# Mutating a minibinder against YoeB

The target was the putative mRNA interferase YoeB from Porphyromonas: MYEVLYTDKATEGIRRLKRHEPQAYKKLLTLLVELQEHPLTGTGQVEPLKGNLAGYWSRRISRRHRLIYRVEEVCIQVIVVNTYDHDYSGE

The starting design was a 91-residue helical minibinder: MRKLTSEEIRRKKAEARREFERLYREYGDDPEELFREFYRAFYEFIRNNGPDARFLLRKPRKKQRNAGRMTAAEVYRYFRGLLHLWEIIQQ

Backbone model:
């Protein structure tokens, strides 16, 4: 079981999903539970990212939204990062 | 629908954090017992202050087995992460 840390961007993204996309928000909460218990396996098409994002992992929230995170080795800290492709600034 | 104000959220989080620190001082030499005490305290906190995060506490026997491989500091950080997610959810 793991401590999950959230960037400011991740926190804002969670709040915006809760307000504007409740179905995606429910999926996100399910994924966060899985991360705390098993960060490298589970639902949402878990995949390691490549290139500029090497060292990060991705899980699918919906067609438009992904959960991006980094897993530390022995004491795993999961960092939730929204991609730049998912912007809810129109609040 | 009961919605906490920002000040109530901060106050409730601070109260929960103080209880976690008290339990850590008392049980910090036994991570399995510390986990049981934190789980009980946080379960009560969620029940009283926003059940949206209740799903984070399901499957207690599985979580207890996983805690057997954690240090007391790791157990503390795990529940600190859950408290932070509860705070995010309240907004």
């Amino acid at each position: 079981m793991y401590e999950v840390l959230y960037t400011d961007k991740a926190t804002e993204g969670i709040r915006r999903l809760k307000r504007h996309e409740p179905q995606a928000y429910k999926k996100l909460l399910t994924l966060l539970v899985e991360l705390q218990e098993h960060p490298l396996t589970g639902t949402g098409q878990v995949e390691p990212l490549k290139g500029n994002l090497a060292g990060y992992w991705s899980r699918r929230i919906s067609r438009r939204h992904r959960l991006i995170y980094r897993v530390e080795e022995v004491c795993i800290q999961v960092i939730v990062v929204n991609t730049y492709d998912h912007d809810y600034s129109g609040e | 629908m009961r919605k906490l104000t920002s000040e109530e959220i901060r106050r409730k989080k601070a109260e929960a954090r103080r209880e976690f620190e008290r339990l850590y001082r008392e049980y910090g030499d036994d991570p399995e017992e510390l986990f049981r005490e934190f789980y009980r305290a946080f379960y009560e906190f969620i029940r009283n202050n926003g059940p949206d995060a209740r799903f984070l506490l399901r499957k207690p026997r599985k979580k207890q087995r996983n805690a057997g491989r954690m240090t007391a500091a790791e157990v503390y950080r795990y529940f600190r992460g859950l408290l932070h997610l509860w705070e995010i959810i309240q907004q």

The site combined the target's N-terminal segment, including M1, E3 and Y6, with helical surface running from T11 to K18 and from L29 to E37. Binder helix 4 supplied most of the contacts, through R77, Y78, R80, L85, I88 and I89. Helix 3 added F55, L56 and K63, and a loop placed binder M70 against target M1.

All structures and binding effects described here were computed, not measured. Each design was made from, and compared with, the best one so far, called the template.

## 1. M1Q + I88V

Binder M1 had no steady contact with the target, while I88 in helix 4 rested against target Y6, T11 and I14. Computed binding went down sharply, and no reliable pose emerged. Valine is one carbon smaller than isoleucine and may have loosened the starting interface, but its effect could not be separated from that of M1Q.

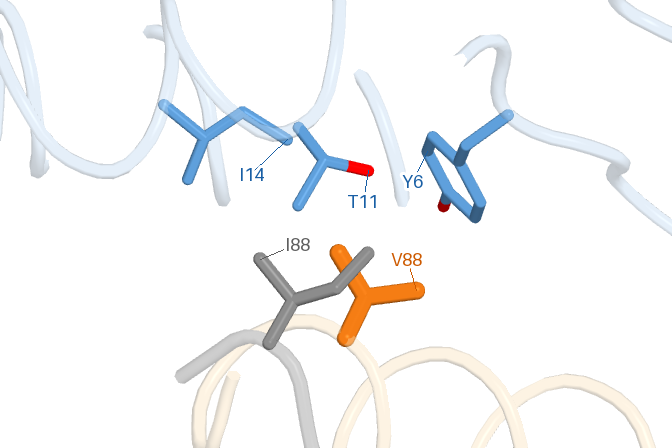
I88V beside target Y6, T11 and I14, with the old side chain in gray, the new one in orange and target residues in blue. These views use one predicted model apiece and draw its polar contacts as dashes; the text follows the consensus of the predictions, so the two can differ.

## 2. I88T

Binder I88, in contact with target Y6, T11 and I14, was mutated alone. The change was predicted to weaken binding greatly, and the binder could not be placed with confidence. Threonine keeps the branched shape but is smaller and carries a hydroxyl, probably a poor match for this largely nonpolar patch.

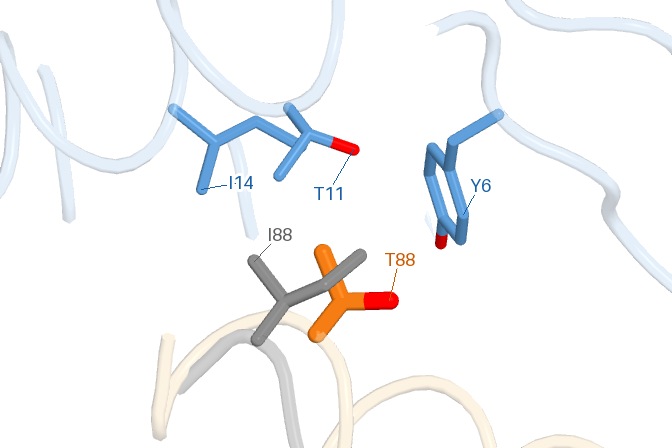
I88T with target Y6, T11 and I14.

## 3. F55Y + I88R

Binder F55 in helix 3 lay against target L29, and I88 against the patch around target Y6. Computed binding fell steeply, leaving no trustworthy pose. Both mutations put polar groups at hydrophobic contacts, so either could have been responsible.

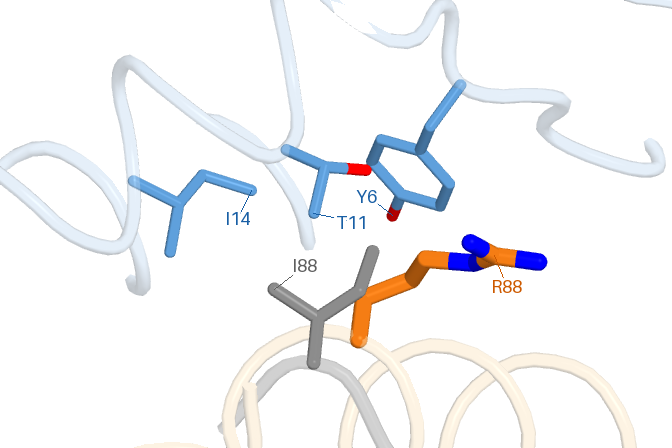
I88R near target Y6, T11 and I14.

## 4. R77H + I88F

In helix 4, binder R77 leaned on target E3, and I88 on target Y6, T11 and I14. The pair was predicted to weaken binding, and the new contacts were uncertain. Histidine lacks the reach and steady charge of arginine, while phenylalanine may have been too bulky for its site.

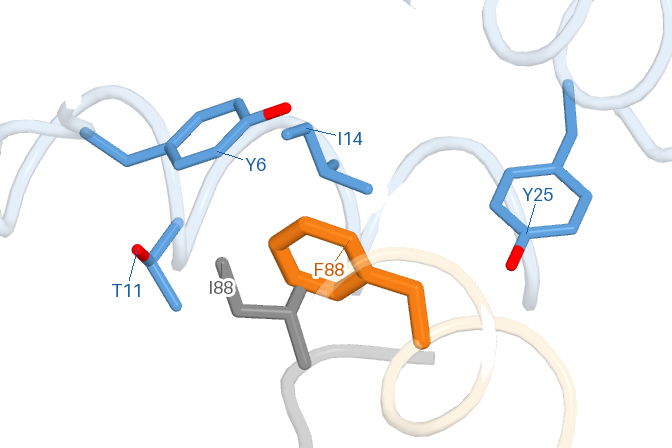
I88F among target Y6, T11, I14 and Y25.

## 5. R80P

Binder R80 in helix 4 formed a salt bridge with target E3. With proline there, computed binding dropped far below that of the template, and no dependable pose was found. Proline removes the charge and lacks the backbone NH that a helix uses, so it probably cost both the salt bridge and some helical structure.

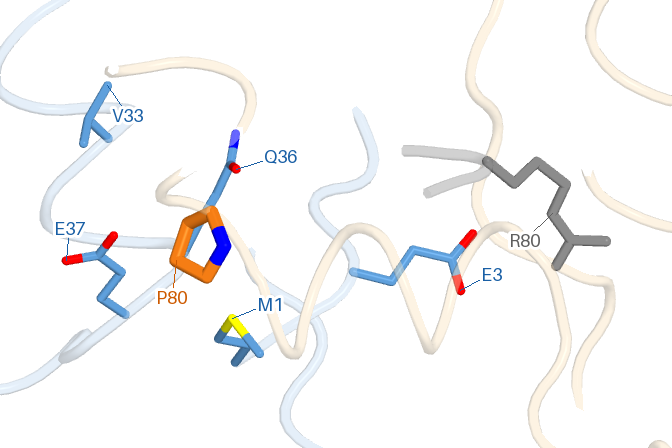
R80P laid onto the template's pose, with target M1, E3, V33, Q36 and E37.

## 6. L85H

Binder L85 in helix 4 made a hydrophobic contact with target L32. This mutation was predicted to weaken binding severely, with the binder's position unresolved. A polar, flat imidazole was probably a poor substitute where leucine had met leucine. The starting design remained the template.

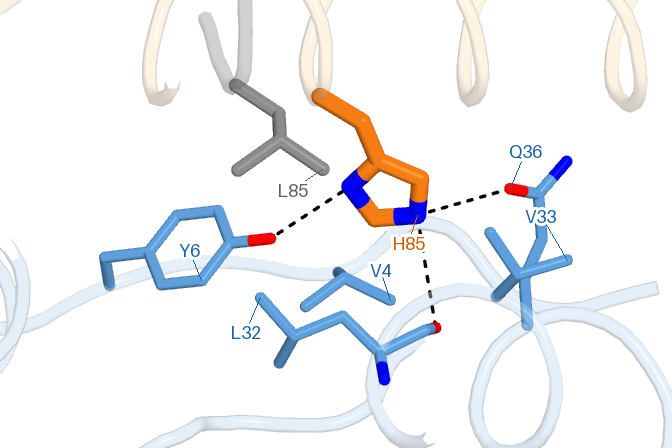
L85H with target V4, Y6, L32, V33 and Q36.

## 7. P60A + H84N

Binder P60 in helix 3 had no lasting target contact, and H84 in helix 4 only grazed target Y6. Computed binding went up, and this design became the template.

N84 formed hydrogen bonds with target E3 and the backbone of V4, while A60 stayed out of contact. Elsewhere, binder R17 gained a salt bridge with target E3, binder E74 met target M1, and binder R77 hydrogen-bonded to the backbone of that methionine. The small amide seemed well suited to the target's strand, though removing a proline may also have steadied helix 3. Neither mutation was tested alone.

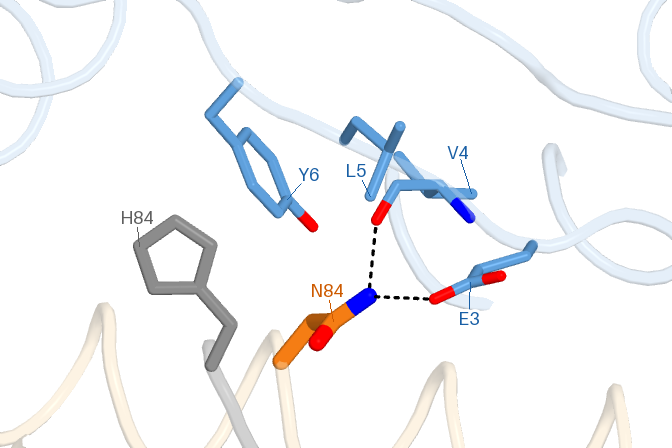
H84N alongside target E3, V4, L5 and Y6.

## 8. K63S + E74D

Binder K63 in helix 3 touched target M1 and formed a salt bridge with target E37, while E74 in helix 4 also touched M1. Together the mutations were predicted to strengthen binding, and both were carried forward.

S63 hydrogen-bonded to target E37, and D74 kept the M1 contact while adding a hydrogen bond to its backbone. Binder Y78 gained contact with target Q36, and binder Q91 lost a hydrogen bond to target R15. Shorter side chains may have fitted more closely around the target's N-terminus, though the share of each was unknown.

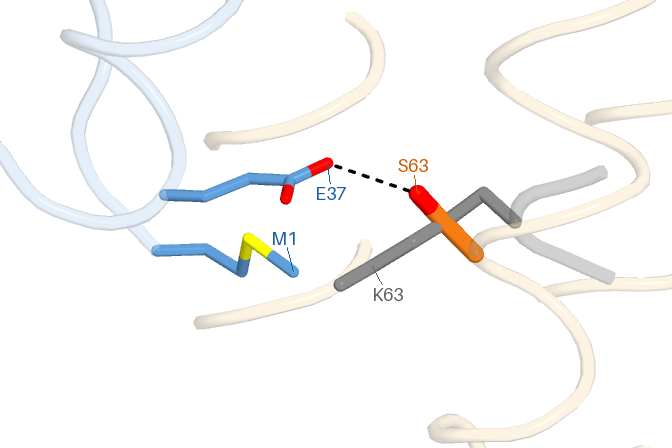
K63S with target M1 and E37.

## 9. R17K + I88W

Binder R17 in helix 1 had a salt bridge with target E3, and I88 still sat against target Y6, T11 and I14. Computed binding went down by a wide margin, with no credible pose. Tryptophan plausibly overfilled the patch, although the shorter lysine may also have failed to reach E3.

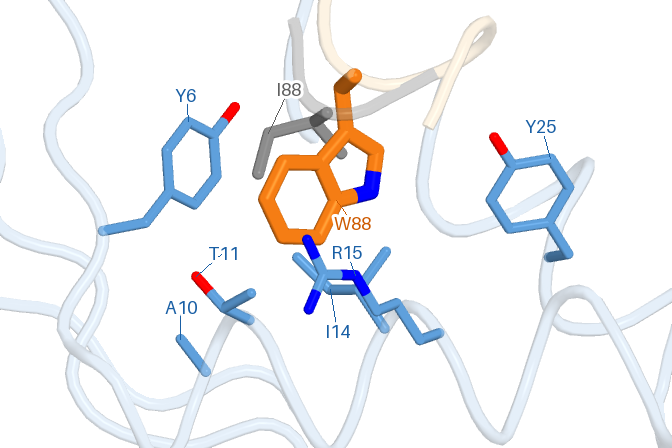
I88W among target Y6, A10, T11, I14, R15 and Y25.

## 10. I88V

Valine alone now replaced binder I88, the residue touching target Y6, T11 and I14. Computed binding rose, and V88 entered the template.

V88 kept target Y6 and I14 but no longer touched T11, and binder N84 gained contact with Y6. A slightly smaller nonpolar side chain may have let helix 4 settle closer. The same mutation had been part of the large loss in design 1, so either M1Q caused that loss or valine's benefit depended on the mutations adopted since.

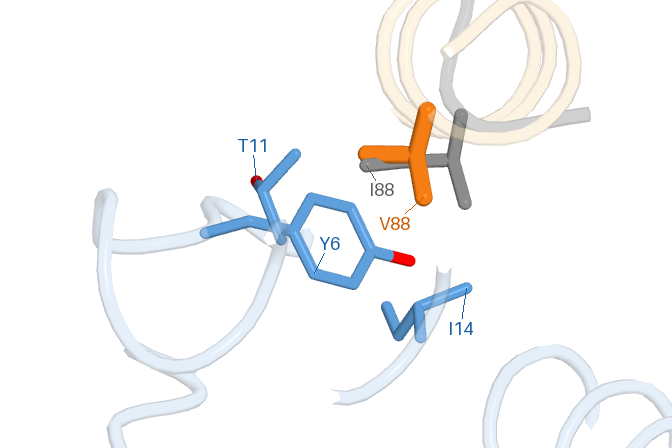
I88V with target Y6, T11 and I14.

## 11. N48K

Binder N48 in helix 2 made no steady contact with the target. Computed binding was essentially unchanged, and the template was kept. K48 found no partner either, which probably explained why the added charge mattered so little.

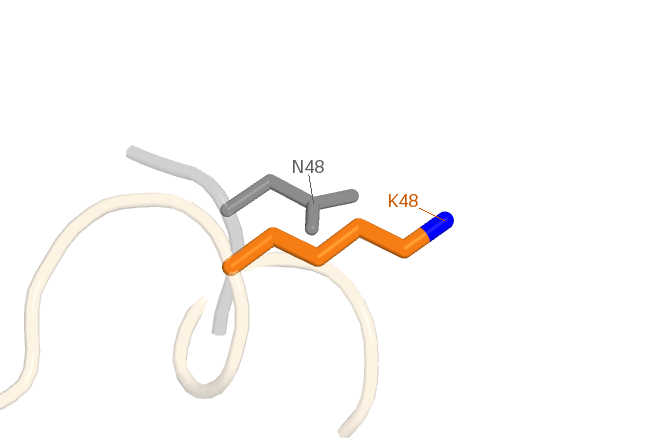
N48K, with no target residue close enough to be drawn.

## 12. F55V

The ring of binder F55 in helix 3 rested on target L29. Valine was predicted to weaken binding substantially.

V55 touched target K26 and L29, and binder K59 gained contact with target T30 and a salt bridge with E34. In helix 4, however, D74 and R77 lost their hydrogen bonds to the backbone of target M1, although R77 now lay against that residue, and R80 lost its packing against target E3. The smaller side chain may have let the binder shift toward its helix 3 side at the expense of helix 4.

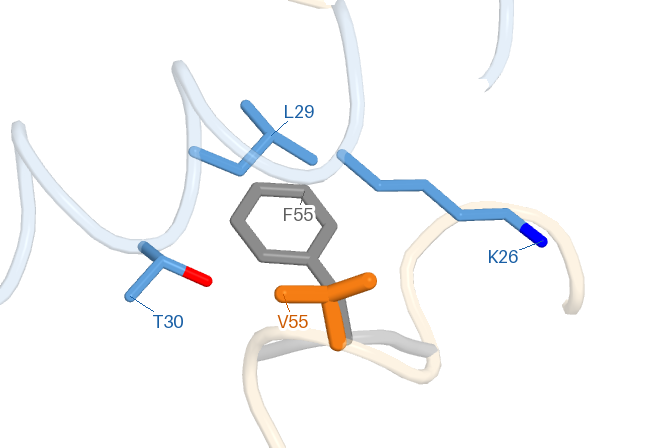
F55V, with the old binder laid onto the new pose, near target K26, L29 and T30.

## 13. E7A + D74E

Binder E7 in helix 1 had no steady target contact, whereas D74 touched target M1 and hydrogen-bonded to its backbone. Computed binding went down. E74 made the same contacts and A7 made none, so the contacts did not explain the loss. The longer glutamate may have been costlier to hold in place, but E7A could also have contributed.

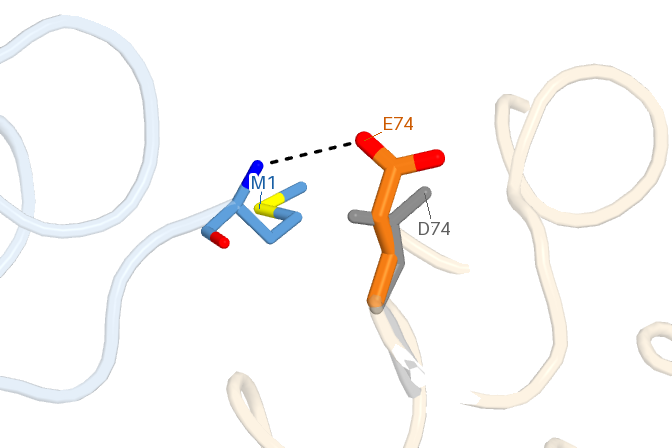
D74E beside target M1.

## 14. D52Q + N84Y

Binder D52, in a loop, formed a salt bridge with target K18. N84 hydrogen-bonded to target E3 and the V4 backbone, and touched Y6. A large fall in computed binding followed, and the complex could not be modelled confidently. Tyrosine probably could not reproduce the compact amide's hydrogen bonds, though the charge at 52 was lost at the same time.

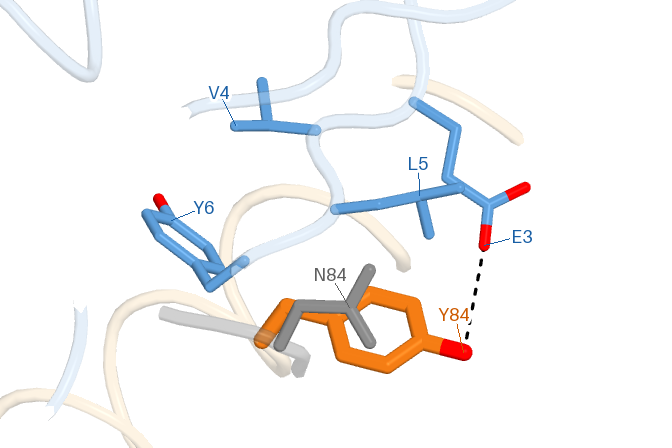
N84Y alongside target E3, V4, L5 and Y6.

## 15. P31A + D52G

Binder P31 in helix 2 had no regular target partner, and D52 was paired with target K18. Computed binding stayed about level, so neither mutation was kept. Neither new residue held a target contact. Unless P31A compensated, the salt bridge was dispensable, which pointed to N84Y as the likelier cause of the loss in design 14.

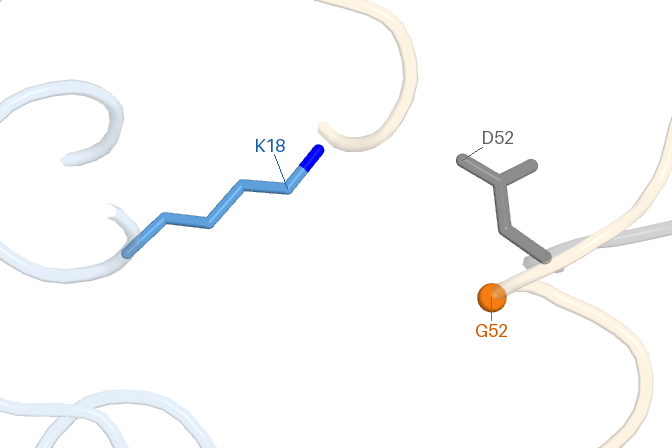
D52G near target K18.

## 16. F38L + S63R

Binder F38 in helix 2 lacked a steady target contact, while S63 hydrogen-bonded to target E37. The combination was predicted to weaken binding.

R63 touched target M1 and E37 and formed a salt bridge with E37, and L38 remained out of contact. The added contacts did not account for the decline. A long, flexible side chain may have suited position 63 less well than serine, or F38L may have disturbed the binder's own packing.

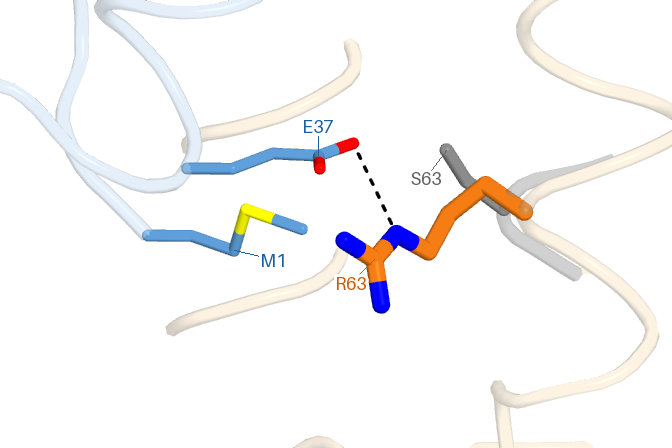
S63R with target M1 and E37.

## 17. F38M + Y78W

Binder F38 had no steady target partner. Y78 in helix 4 lay against target M1 and Q36, with a backbone hydrogen bond to Q36. Computed binding declined, and the template stood.

W78 kept that hydrogen bond and touched target V33, Q36 and E37, but no longer M1, while M38 made no contact. Losing M1 may have mattered. As in design 16, replacing F38 was another possible cause.

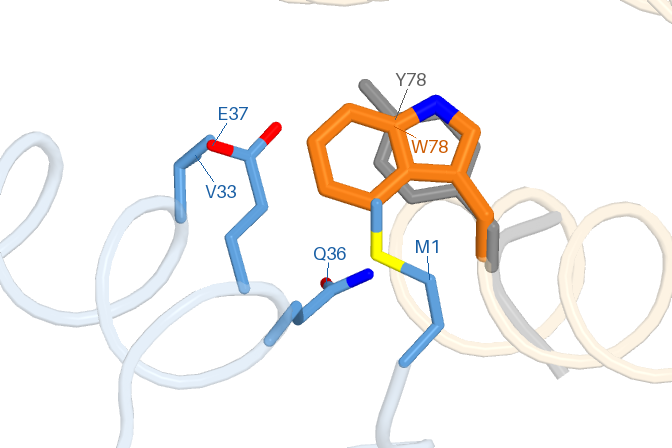
Y78W among target M1, V33, Q36 and E37.

## 18. P51R

Binder P51 sat in the loop before helix 3, without a steady target contact. Arginine there was predicted to strengthen binding, and it was adopted. R51 had no steady contact either, so the contacts offered no explanation. A freer loop or a change in local charge may have helped.

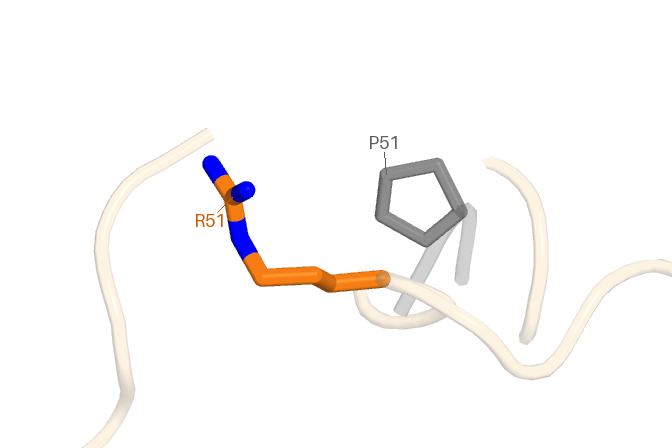
P51R, with no target residue near enough to be drawn.

## The best design and what the target favored

Design 18 was the best overall, carrying P51R + P60A + K63S + E74D + H84N + I88V. Its computed binding was far stronger than that of the starting design, and its interface was predicted with confidence.

Its sequence was: MRKLTSEEIRRKKAEARREFERLYREYGDDPEELFREFYRAFYEFIRNNGRDARFLLRKARKSQRNAGRMTAADVYRYFRGLLNLWEVIQQ

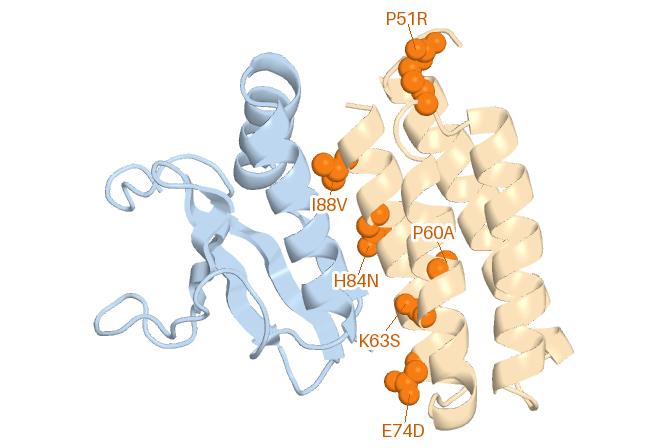
The whole final complex, with the target in pale blue, the binder in pale orange and side chains that differ from the start as orange spheres.

The predictions favored a binder whose helix 4 presented nonpolar side chains to the target's helices and polar ones to its N-terminal segment. On the nonpolar side, binder L85 met target L32, V88 met target Y6 and I14, and I89 joined F55 of helix 3 on target L29. Position 88 did best with a small, branched, hydrophobic residue, 85 with leucine, and 55 with the full phenylalanine ring.

On the polar side, the favored design had asparagine at 84 bonding to target E3 and the V4 backbone, and arginine at 80 pairing with E3. Binder D74 and R77 held the backbone of target M1, with M70 and Y78 alongside, and S63 bonded to target E37. Short polar residues were preferred at 63, 74 and 84, although each was tested only with a second mutation. Arginine was favored over proline at 51 without any steady contact, while the salt bridge from binder D52 appeared optional.

The predictions argued against polar replacements at 85 and 88, proline at 80, and shrinking F55 to valine. Paired mutations also cast doubt on large aromatics at 84 and 88, tryptophan at 78, arginine at 63 and replacing binder F38. New contacts alone did not ensure stronger computed binding, and preserving the fit of helix 4 appeared to matter more.